Designing a minibinder for a pyridoxamine 5'-phosphate oxidase N-terminal domain-containing protein

Target sequence: MNYEEALPFLRKNHKGVVSTTRPDGSTHSSIVVCGIYREKPTFVSVYPKSQKIENLRRNPNCTLVSVTGDWRNYAVVEGTVLMTDYDSFDNESMRIKLREAYMSCSDTPHPNWEEYDKAMVQQKAVIVSIDPRRVYGLLR

Starting binder sequence: SEEEILDLLFKIYDNLSESEKQYFLMFFYDIIDSEDPEEPSMSHVYEEMSKFMNLEKFIKELESQ

Folding the sequences together gives this model.
Amino acid sequence: MNYEEALPFLRKNHKGVVSTTRPDGSTHSSIVVCGIYREKPTFVSVYPKSQKIENLRRNPNCTLVSVTGDWRNYAVVEGTVLMTDYDSFDNESMRIKLREAYMSCSDTPHPNWEEYDKAMVQQKAVIVSIDPRRVYGLLR
Amino acid sequence: SEEEILDLLFKIYDNLSESEKQYFLMFFYDIIDSEDPEEPSMSHVYEEMSKFMNLEKFIKELESQ
């Protein structure tokens, strides 16, 4: 399976697990709400001091597993992350990007975009996108 | 207790709309991931969640049903 084959599934299935590397070389895994933003598997982190983000800043290699609740369909993306954050973009650009990223990881709009925007600025939220190197899984 | 707080958070979650559920999960699992290496404190998770969602509103809605 290649990335192009996995794309339609990854756009629709928003439940994922991301695995990152701890300082001691062990694996850390965490649940994420994910989707496809600008053609890359993506999640938004609202706590940039979370273990997954600190691990990814040190070692950008990660694995995302997206699997359906009935266990019949899954895709795994291995790759390196690109972070879109307030260090790289001004507040207005990030507001637009963070709303777009949310919509890519959800089937419905946020019920109150002003509250979302305030929370994202306050938390200095990060958009995490994966540049895929290897893709595999079982898709029906 | 910690167990009671966790149970309350998931009772709230179960009764949210689909868009509210996704917003809840985005914060909930990130707050849990941000905890120290010890077990996450559900009272701290509740406190942090309440900054971004009106949990008291949802508790009132649960009590009315």
């Amino acid at each position: 399976m290649n990335y192009e084959e996995a794309l339609p599934f990854l756009r629709k299935n928003h439940k994922g697990v991301v695995s990152t590397t701890r300082p001691d070389g062990s694996t850390h895994s965490s649940i994420v709400v994910c989707g496809i933003y600008r053609e890359k598997p993506t999640f938004v982190s609202v706590y940039p001091k979370s273990q997954k983000i600190e691990n990814l800043r040190r070692n950008p290699n990660c694995t995302l597993v997206s699997v359906t609740g009935d266990w019949r369909n899954y895709a795994v993306v291995e790759g390196t992350v690109l972070m879109t954050d307030y260090d790289s973009f001004d507040n207005e650009s990030m507001r637009i990007k963070l709303r777009e990223a949310y919509m890519s990881c959800s089937d419905t709009p946020h019920p109150n975009w002003e509250e979302y925007d305030k929370a994202m600025v306050q938390q200095k939220a990060v958009i995490v996108s994966i540049d895929p190197r290897r893709v595999y899984g079982l898709l029906r | 207790s910690e167990e009671e707080i966790l149970d309350l958070l998931f009772k709230i979650y179960d009764n949210l709309s689909e868009s509210e559920k996704q917003y809840f999960l985005m914060f909930f699992y990130d707050i849990i991931d941000s905890e120290d290496p010890e077990e996450p404190s559900m009272s701290h998770v509740y406190e942090e969640m309440s900054k971004f969602m009106n949990l008291e509103k949802f508790i009132k809605e649960l009590e009315s049903q």

All structures and binding outcomes here come from computed models of the complex, not from measurements.

1. Problem: Would you expect M26I, in binder helix 2, to destabilise the complex? Solution: Yes, the complex is likely destabilised. M26 rests against target V44, V46 and Y102, whereas the variant cannot be placed reliably. Methionine's flexible chain may fit where branched isoleucine cannot. The starting design remains the baseline.

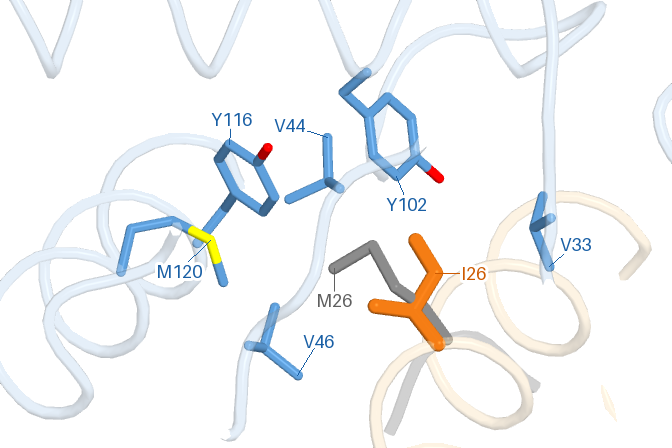
M26I near target V44, V46 and Y102, with the old side chain gray, the new one orange and target residues blue. The close-ups each come from a single predicted structure, whose polar contacts are dashed; some don't hold up in repeat predictions, and the text doesn't count them.

2. Problem: Is F52I, in binder helix 3, a favourable substitution? Solution: It is predicted to be neutral, so F52 stays. Isoleucine keeps the contact with target Q123 but loses A119. Elsewhere, hydrogen bonds to target Y102 and Y47 disappear and one to H110 forms, perhaps partly compensating.

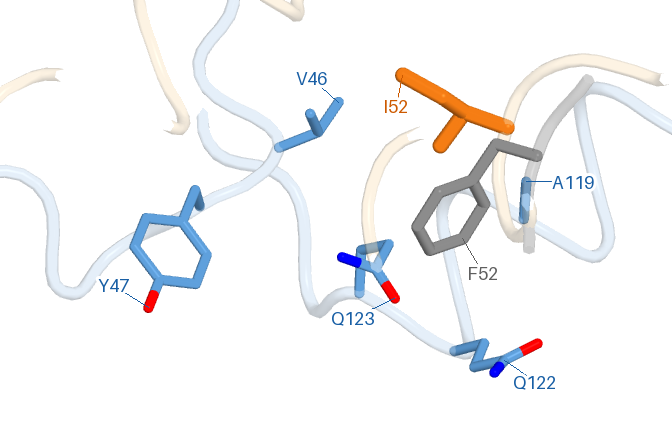
F52I beside target A119 and Q123.

3. Problem: Would E35M, in a binder loop, make binding any different from the baseline? Solution: Yes, predicted binding is stronger, and E35M joins the baseline. Glutamate only grazes target Q51, while M35 hydrogen-bonds to it through its backbone. The benefit may therefore come from how the loop sits.

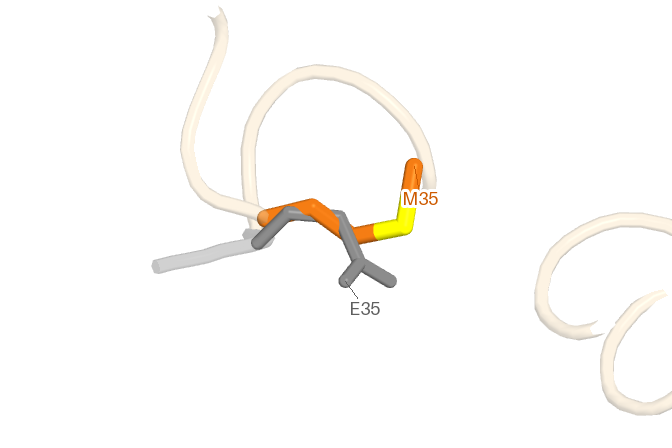
E35M, with no target residue near enough to draw.

4. Problem: Does the binder hold onto the target as well with E48W in helix 3? Solution: No, it is predicted to hold on far less well. E48 hydrogen-bonds to target Y47; tryptophan instead lies against Y47 and Q123. Bulk seems a poor replacement for a flexible polar side chain, and E48 stays.

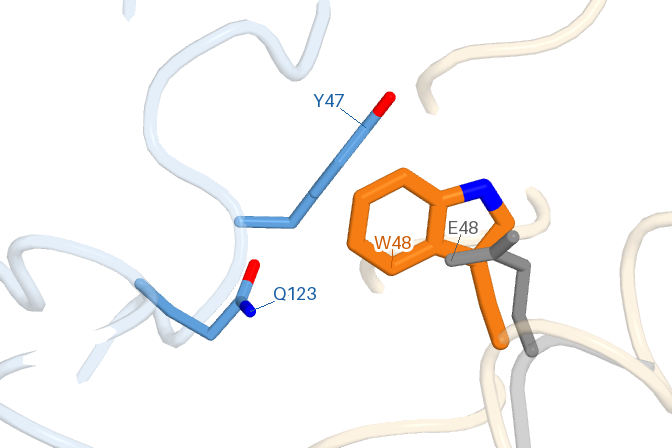
E48W with target Y47 and Q123.

5. Problem: Would you expect F27L, in binder helix 2, to destabilise the complex? Solution: Yes, it is likely destabilised severely, so F27 stays. The ring meets target V46, Y47 and M120, while leucine makes no consistent contact and the binder docks differently. Hydrophobicity alone appears insufficient here.

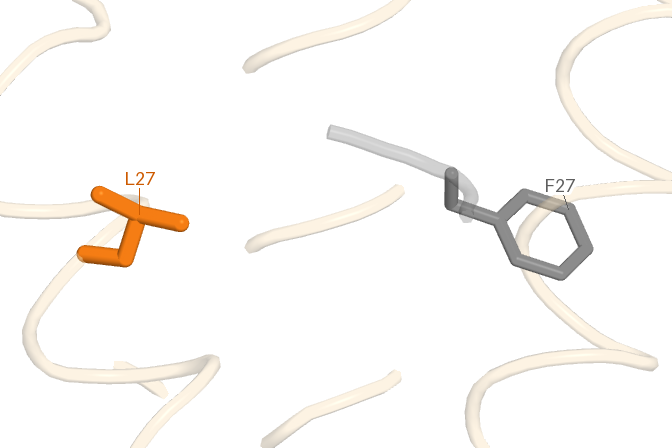
F27L, with the old binder overlaid on the new pose and no target residue near enough to draw.

6. Problem: Could you say whether F52S, in binder helix 3, favours binding? Solution: It is predicted to be neither favourable nor harmful, and the baseline stands. Serine trades the ring's contacts with target A119, Q122 and Q123 for a hydrogen bond to Q123. As in round 2, the ring looks dispensable.

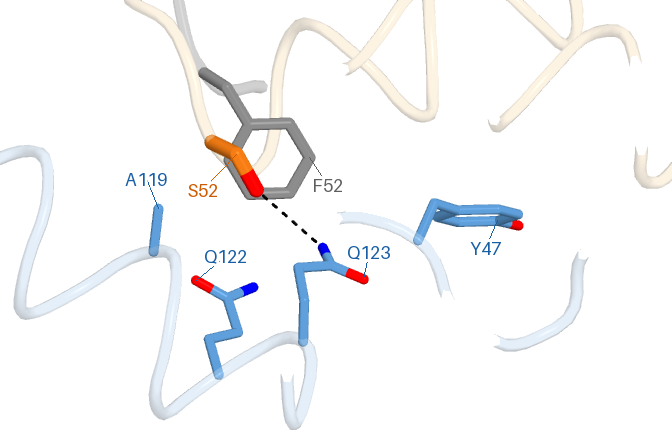
F52S near target A119, Q122 and Q123.

7. Problem: Would E48D, in binder helix 3, change how strongly it binds? Solution: Yes, it is expected to bind more weakly, so E48 stays. Aspartate keeps the charge but loses the hydrogen bond to target Y47, which it hardly reaches. Being one carbon shorter probably matters.

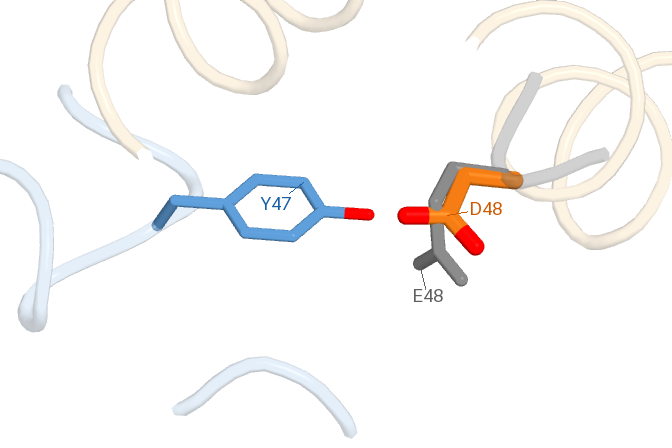
E48D beside target Y47.

8. Problem: With F27H in helix 2, does the binder hold on as well as before? Solution: No, its predicted hold is weaker, and the substitution is dropped. Histidine retains target V46 but loses Y47 and M120. Its polar ring may suit this hydrophobic patch poorly.

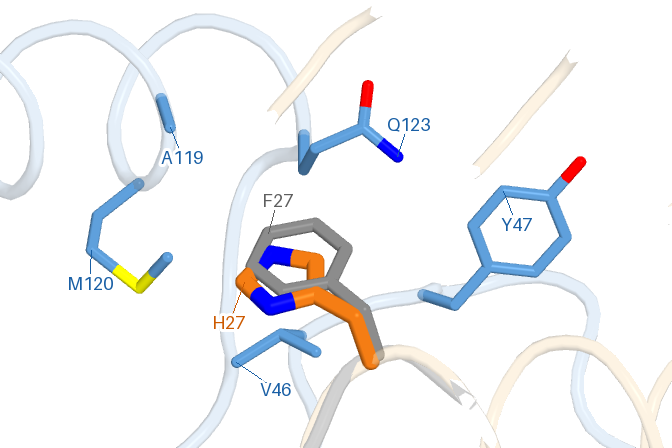
F27H with target V46, Y47 and M120.

9. Problem: Would you expect E18R, early in binder helix 2, to destabilise the complex? Solution: Yes, it is likely destabilised, so E18 stays. Glutamate merely brushes target T108, while arginine forms a salt bridge with target D107. However, binder Q22 loses its hydrogen bond to the target C105 backbone, a cost the new charge pair may not repay.

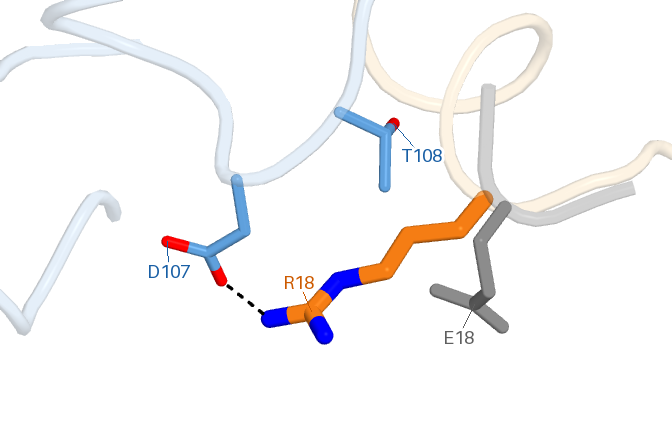
E18R near target D107 and T108.

10. Problem: Is Q22P, in binder helix 2, a favourable substitution? Solution: Yes, it is predicted to be favourable and enters the baseline. Proline gives up glutamine's contact with target V33 and its hydrogen bonds to Y102, C105 and S106, but still touches Y102 and S106. Binder Y23 now settles against target Y102 and bonds to it through its own backbone. A compact nonpolar residue may let this neighbour sit better.

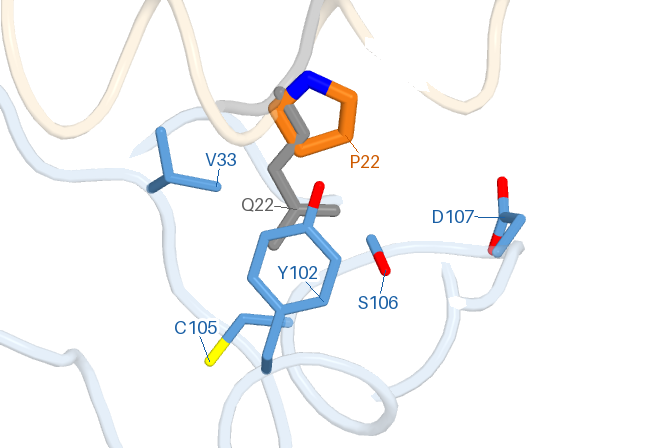
Q22P among target V33, Y102, C105 and S106.

11. Problem: Would D30N, in binder helix 2, make binding any different? Solution: Yes, predicted binding is far weaker, and D30 stays. Aspartate forms a salt bridge with target K52 and hydrogen-bonds to S45 and the backbone of V46 and Y47. Asparagine hydrogen-bonds to S45 and K52 but loses the salt bridge and backbone bonds, suggesting that this site needs the carboxylate.

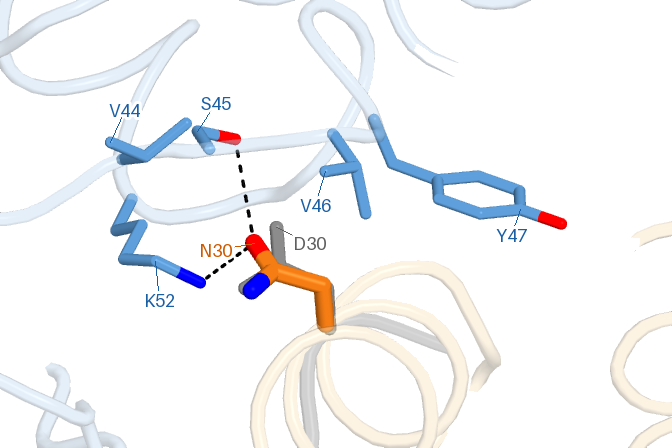
D30N with target S45, V46, Y47 and K52.

12. Problem: Does the binder hold on as well with Y23F in helix 2? Solution: No, it is expected to hold on less well, so Y23 stays. Both rings contact target Y102, H110 and Y116, and the backbone hydrogen bond survives. Binder D33 loses some contact with target Q51 and K52, but nothing local explains the hydroxyl's value.

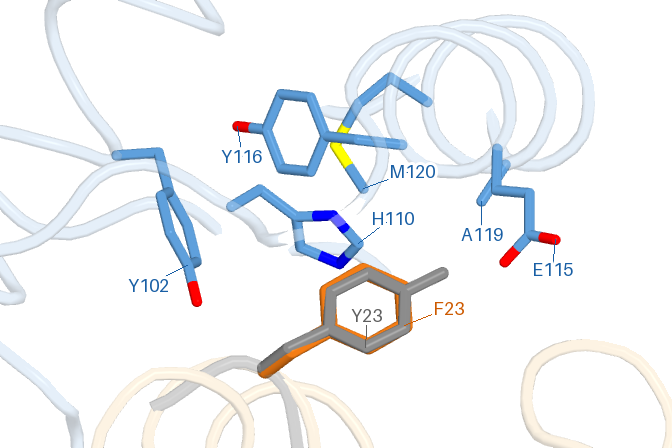
Y23F among target Y102, H110 and Y116.

13. Problem: Would you expect P22V, in binder helix 2, to destabilise the complex? Solution: No, stability likely stays about the same, and P22 is kept. Valine touches target Y102 and S106 just as proline does, so round 10 probably does not depend on proline's unusual backbone.

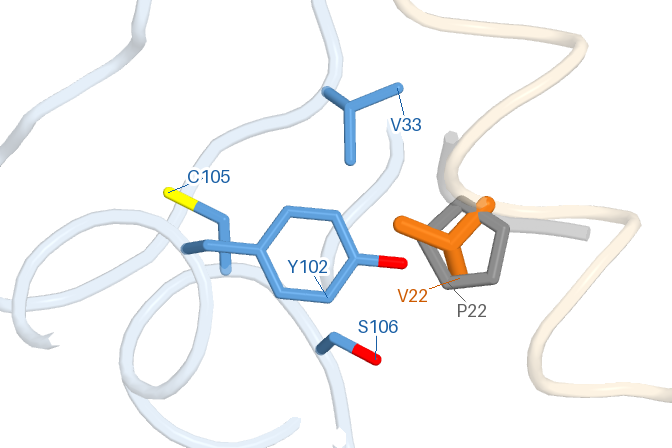
P22V beside target Y102 and S106.

14. Problem: Could you say whether H44F, in binder helix 3, favours binding? Solution: The prediction is neutral, and H44 stays. Neither side chain engages the target consistently, which probably leaves the extra hydrophobicity nothing to act on.

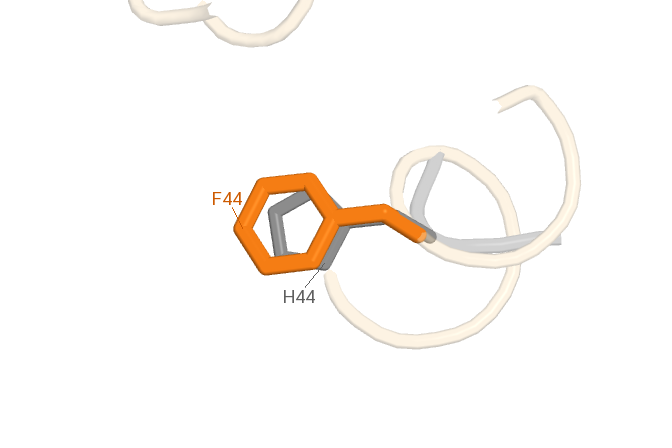
H44F, with no target residue close enough to show.

15. Problem: Would S19M, early in binder helix 2, alter binding relative to the baseline? Solution: No, modelled binding is essentially unchanged, so S19 stays. Both residues bond to target Y102 through their backbone. Methionine also reaches target loop residues P109 and P111, to no evident benefit.

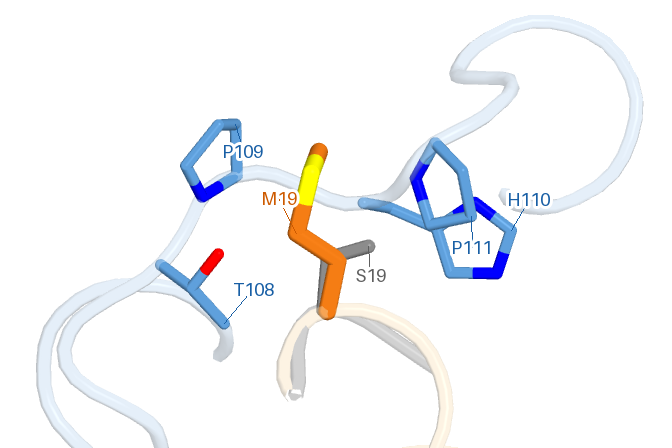
S19M near target P109 and P111.

16. Problem: With F27V in helix 2, does the binder hold on as well as before? Solution: Yes, it is predicted to hold on even better, and F27V joins the baseline. Valine keeps target V46 but releases Y47 and M120. Binder Y23, E48 and F52 gain contact with target M120, Y47 and V46 respectively, although some contacts with target Y102 and V44 go. Valine's compact shape may let neighbours close in where leucine and histidine do not.

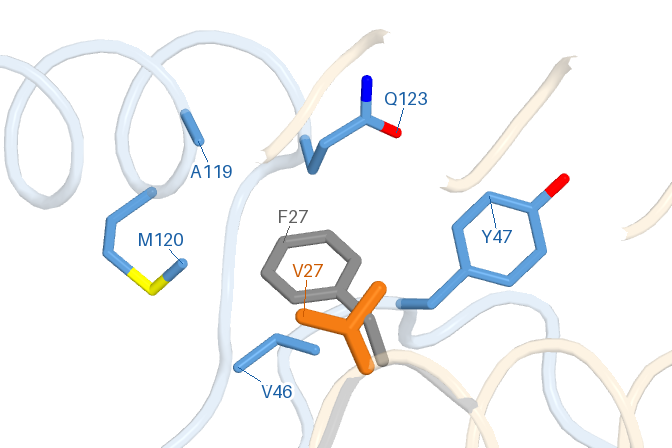
F27V with target V46, Y47 and M120.

17. Problem: Would you expect D33S, late in binder helix 2, to destabilise the complex? Solution: Yes, it is likely destabilised greatly, so D33 stays. Aspartate hydrogen-bonds to target H28 and the backbone of Q51 and K52, and forms a salt bridge with K52. Serine still bonds to H28 and K52 but loses Q51 and the salt bridge, probably because it is short and uncharged.

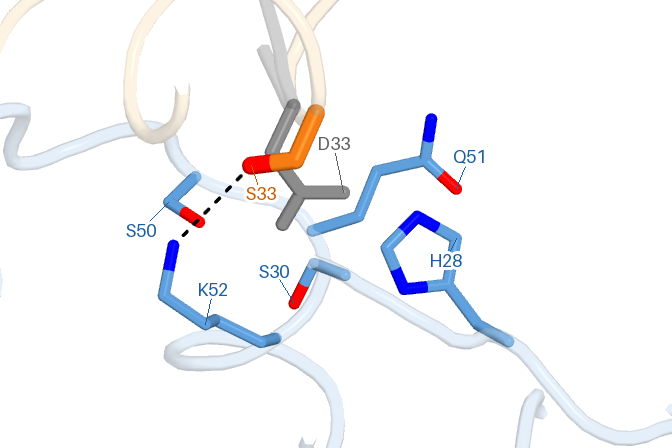
D33S among target H28, S30, Q51 and K52.

18. Problem: Is E48Q, in binder helix 3, a favourable substitution? Solution: It is predicted to be neutral, and E48 stays. Glutamine remains against target Y47 without glutamate's hydrogen bond. Together with rounds 4 and 7, this suggests that size and reach matter more than the charge or that bond.

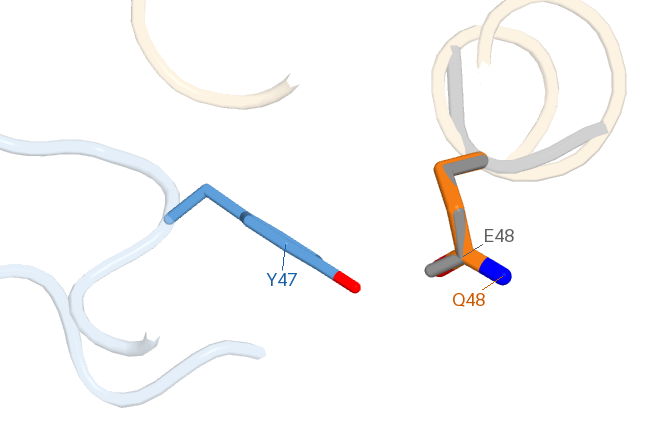
E48Q beside target Y47.

The best design carries Q22P, F27V and E35M. It is predicted to bind far better than the start, and its interface is modelled with confidence.

Final binder sequence: SEEEILDLLFKIYDNLSESEKPYFLMVFYDIIDSMDPEEPSMSHVYEEMSKFMNLEKFIKELESQ

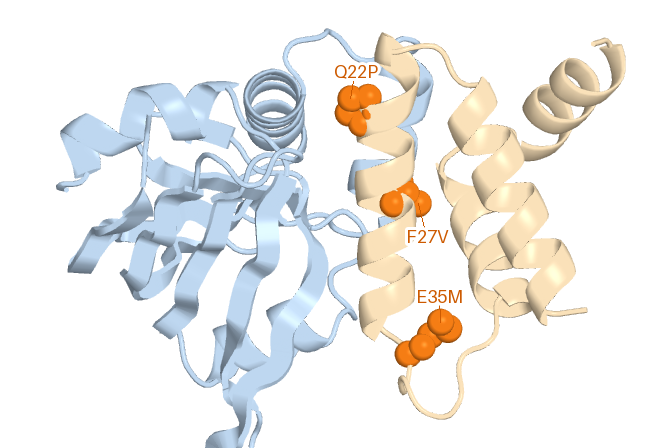
The whole final complex, with the target pale blue, the binder pale orange and the side chains that differ from the start as orange spheres.

The predictions favour an interface carried by binder helix 2 and anchored by two aspartates, D30 and D33, which both pair with target K52 and hydrogen-bond to the nearby target backbone. They also favour tyrosine at binder position 23, against target Y102, H110 and Y116, and methionine at 26, against target V33 and Y102. On the binder, position 22 suits compact proline or valine, 27 does best with valine, and loop position 35 prefers methionine to glutamate. In helix 3, position 48 suits glutamate or glutamine reaching target Y47. Binder positions 19, 44 and 52 tolerate the substitutions tried.

The predictions argue against neutralising either binder aspartate, removing the Y23 hydroxyl, or placing arginine at 18, isoleucine at 26, leucine or histidine at 27, or aspartate or tryptophan at 48.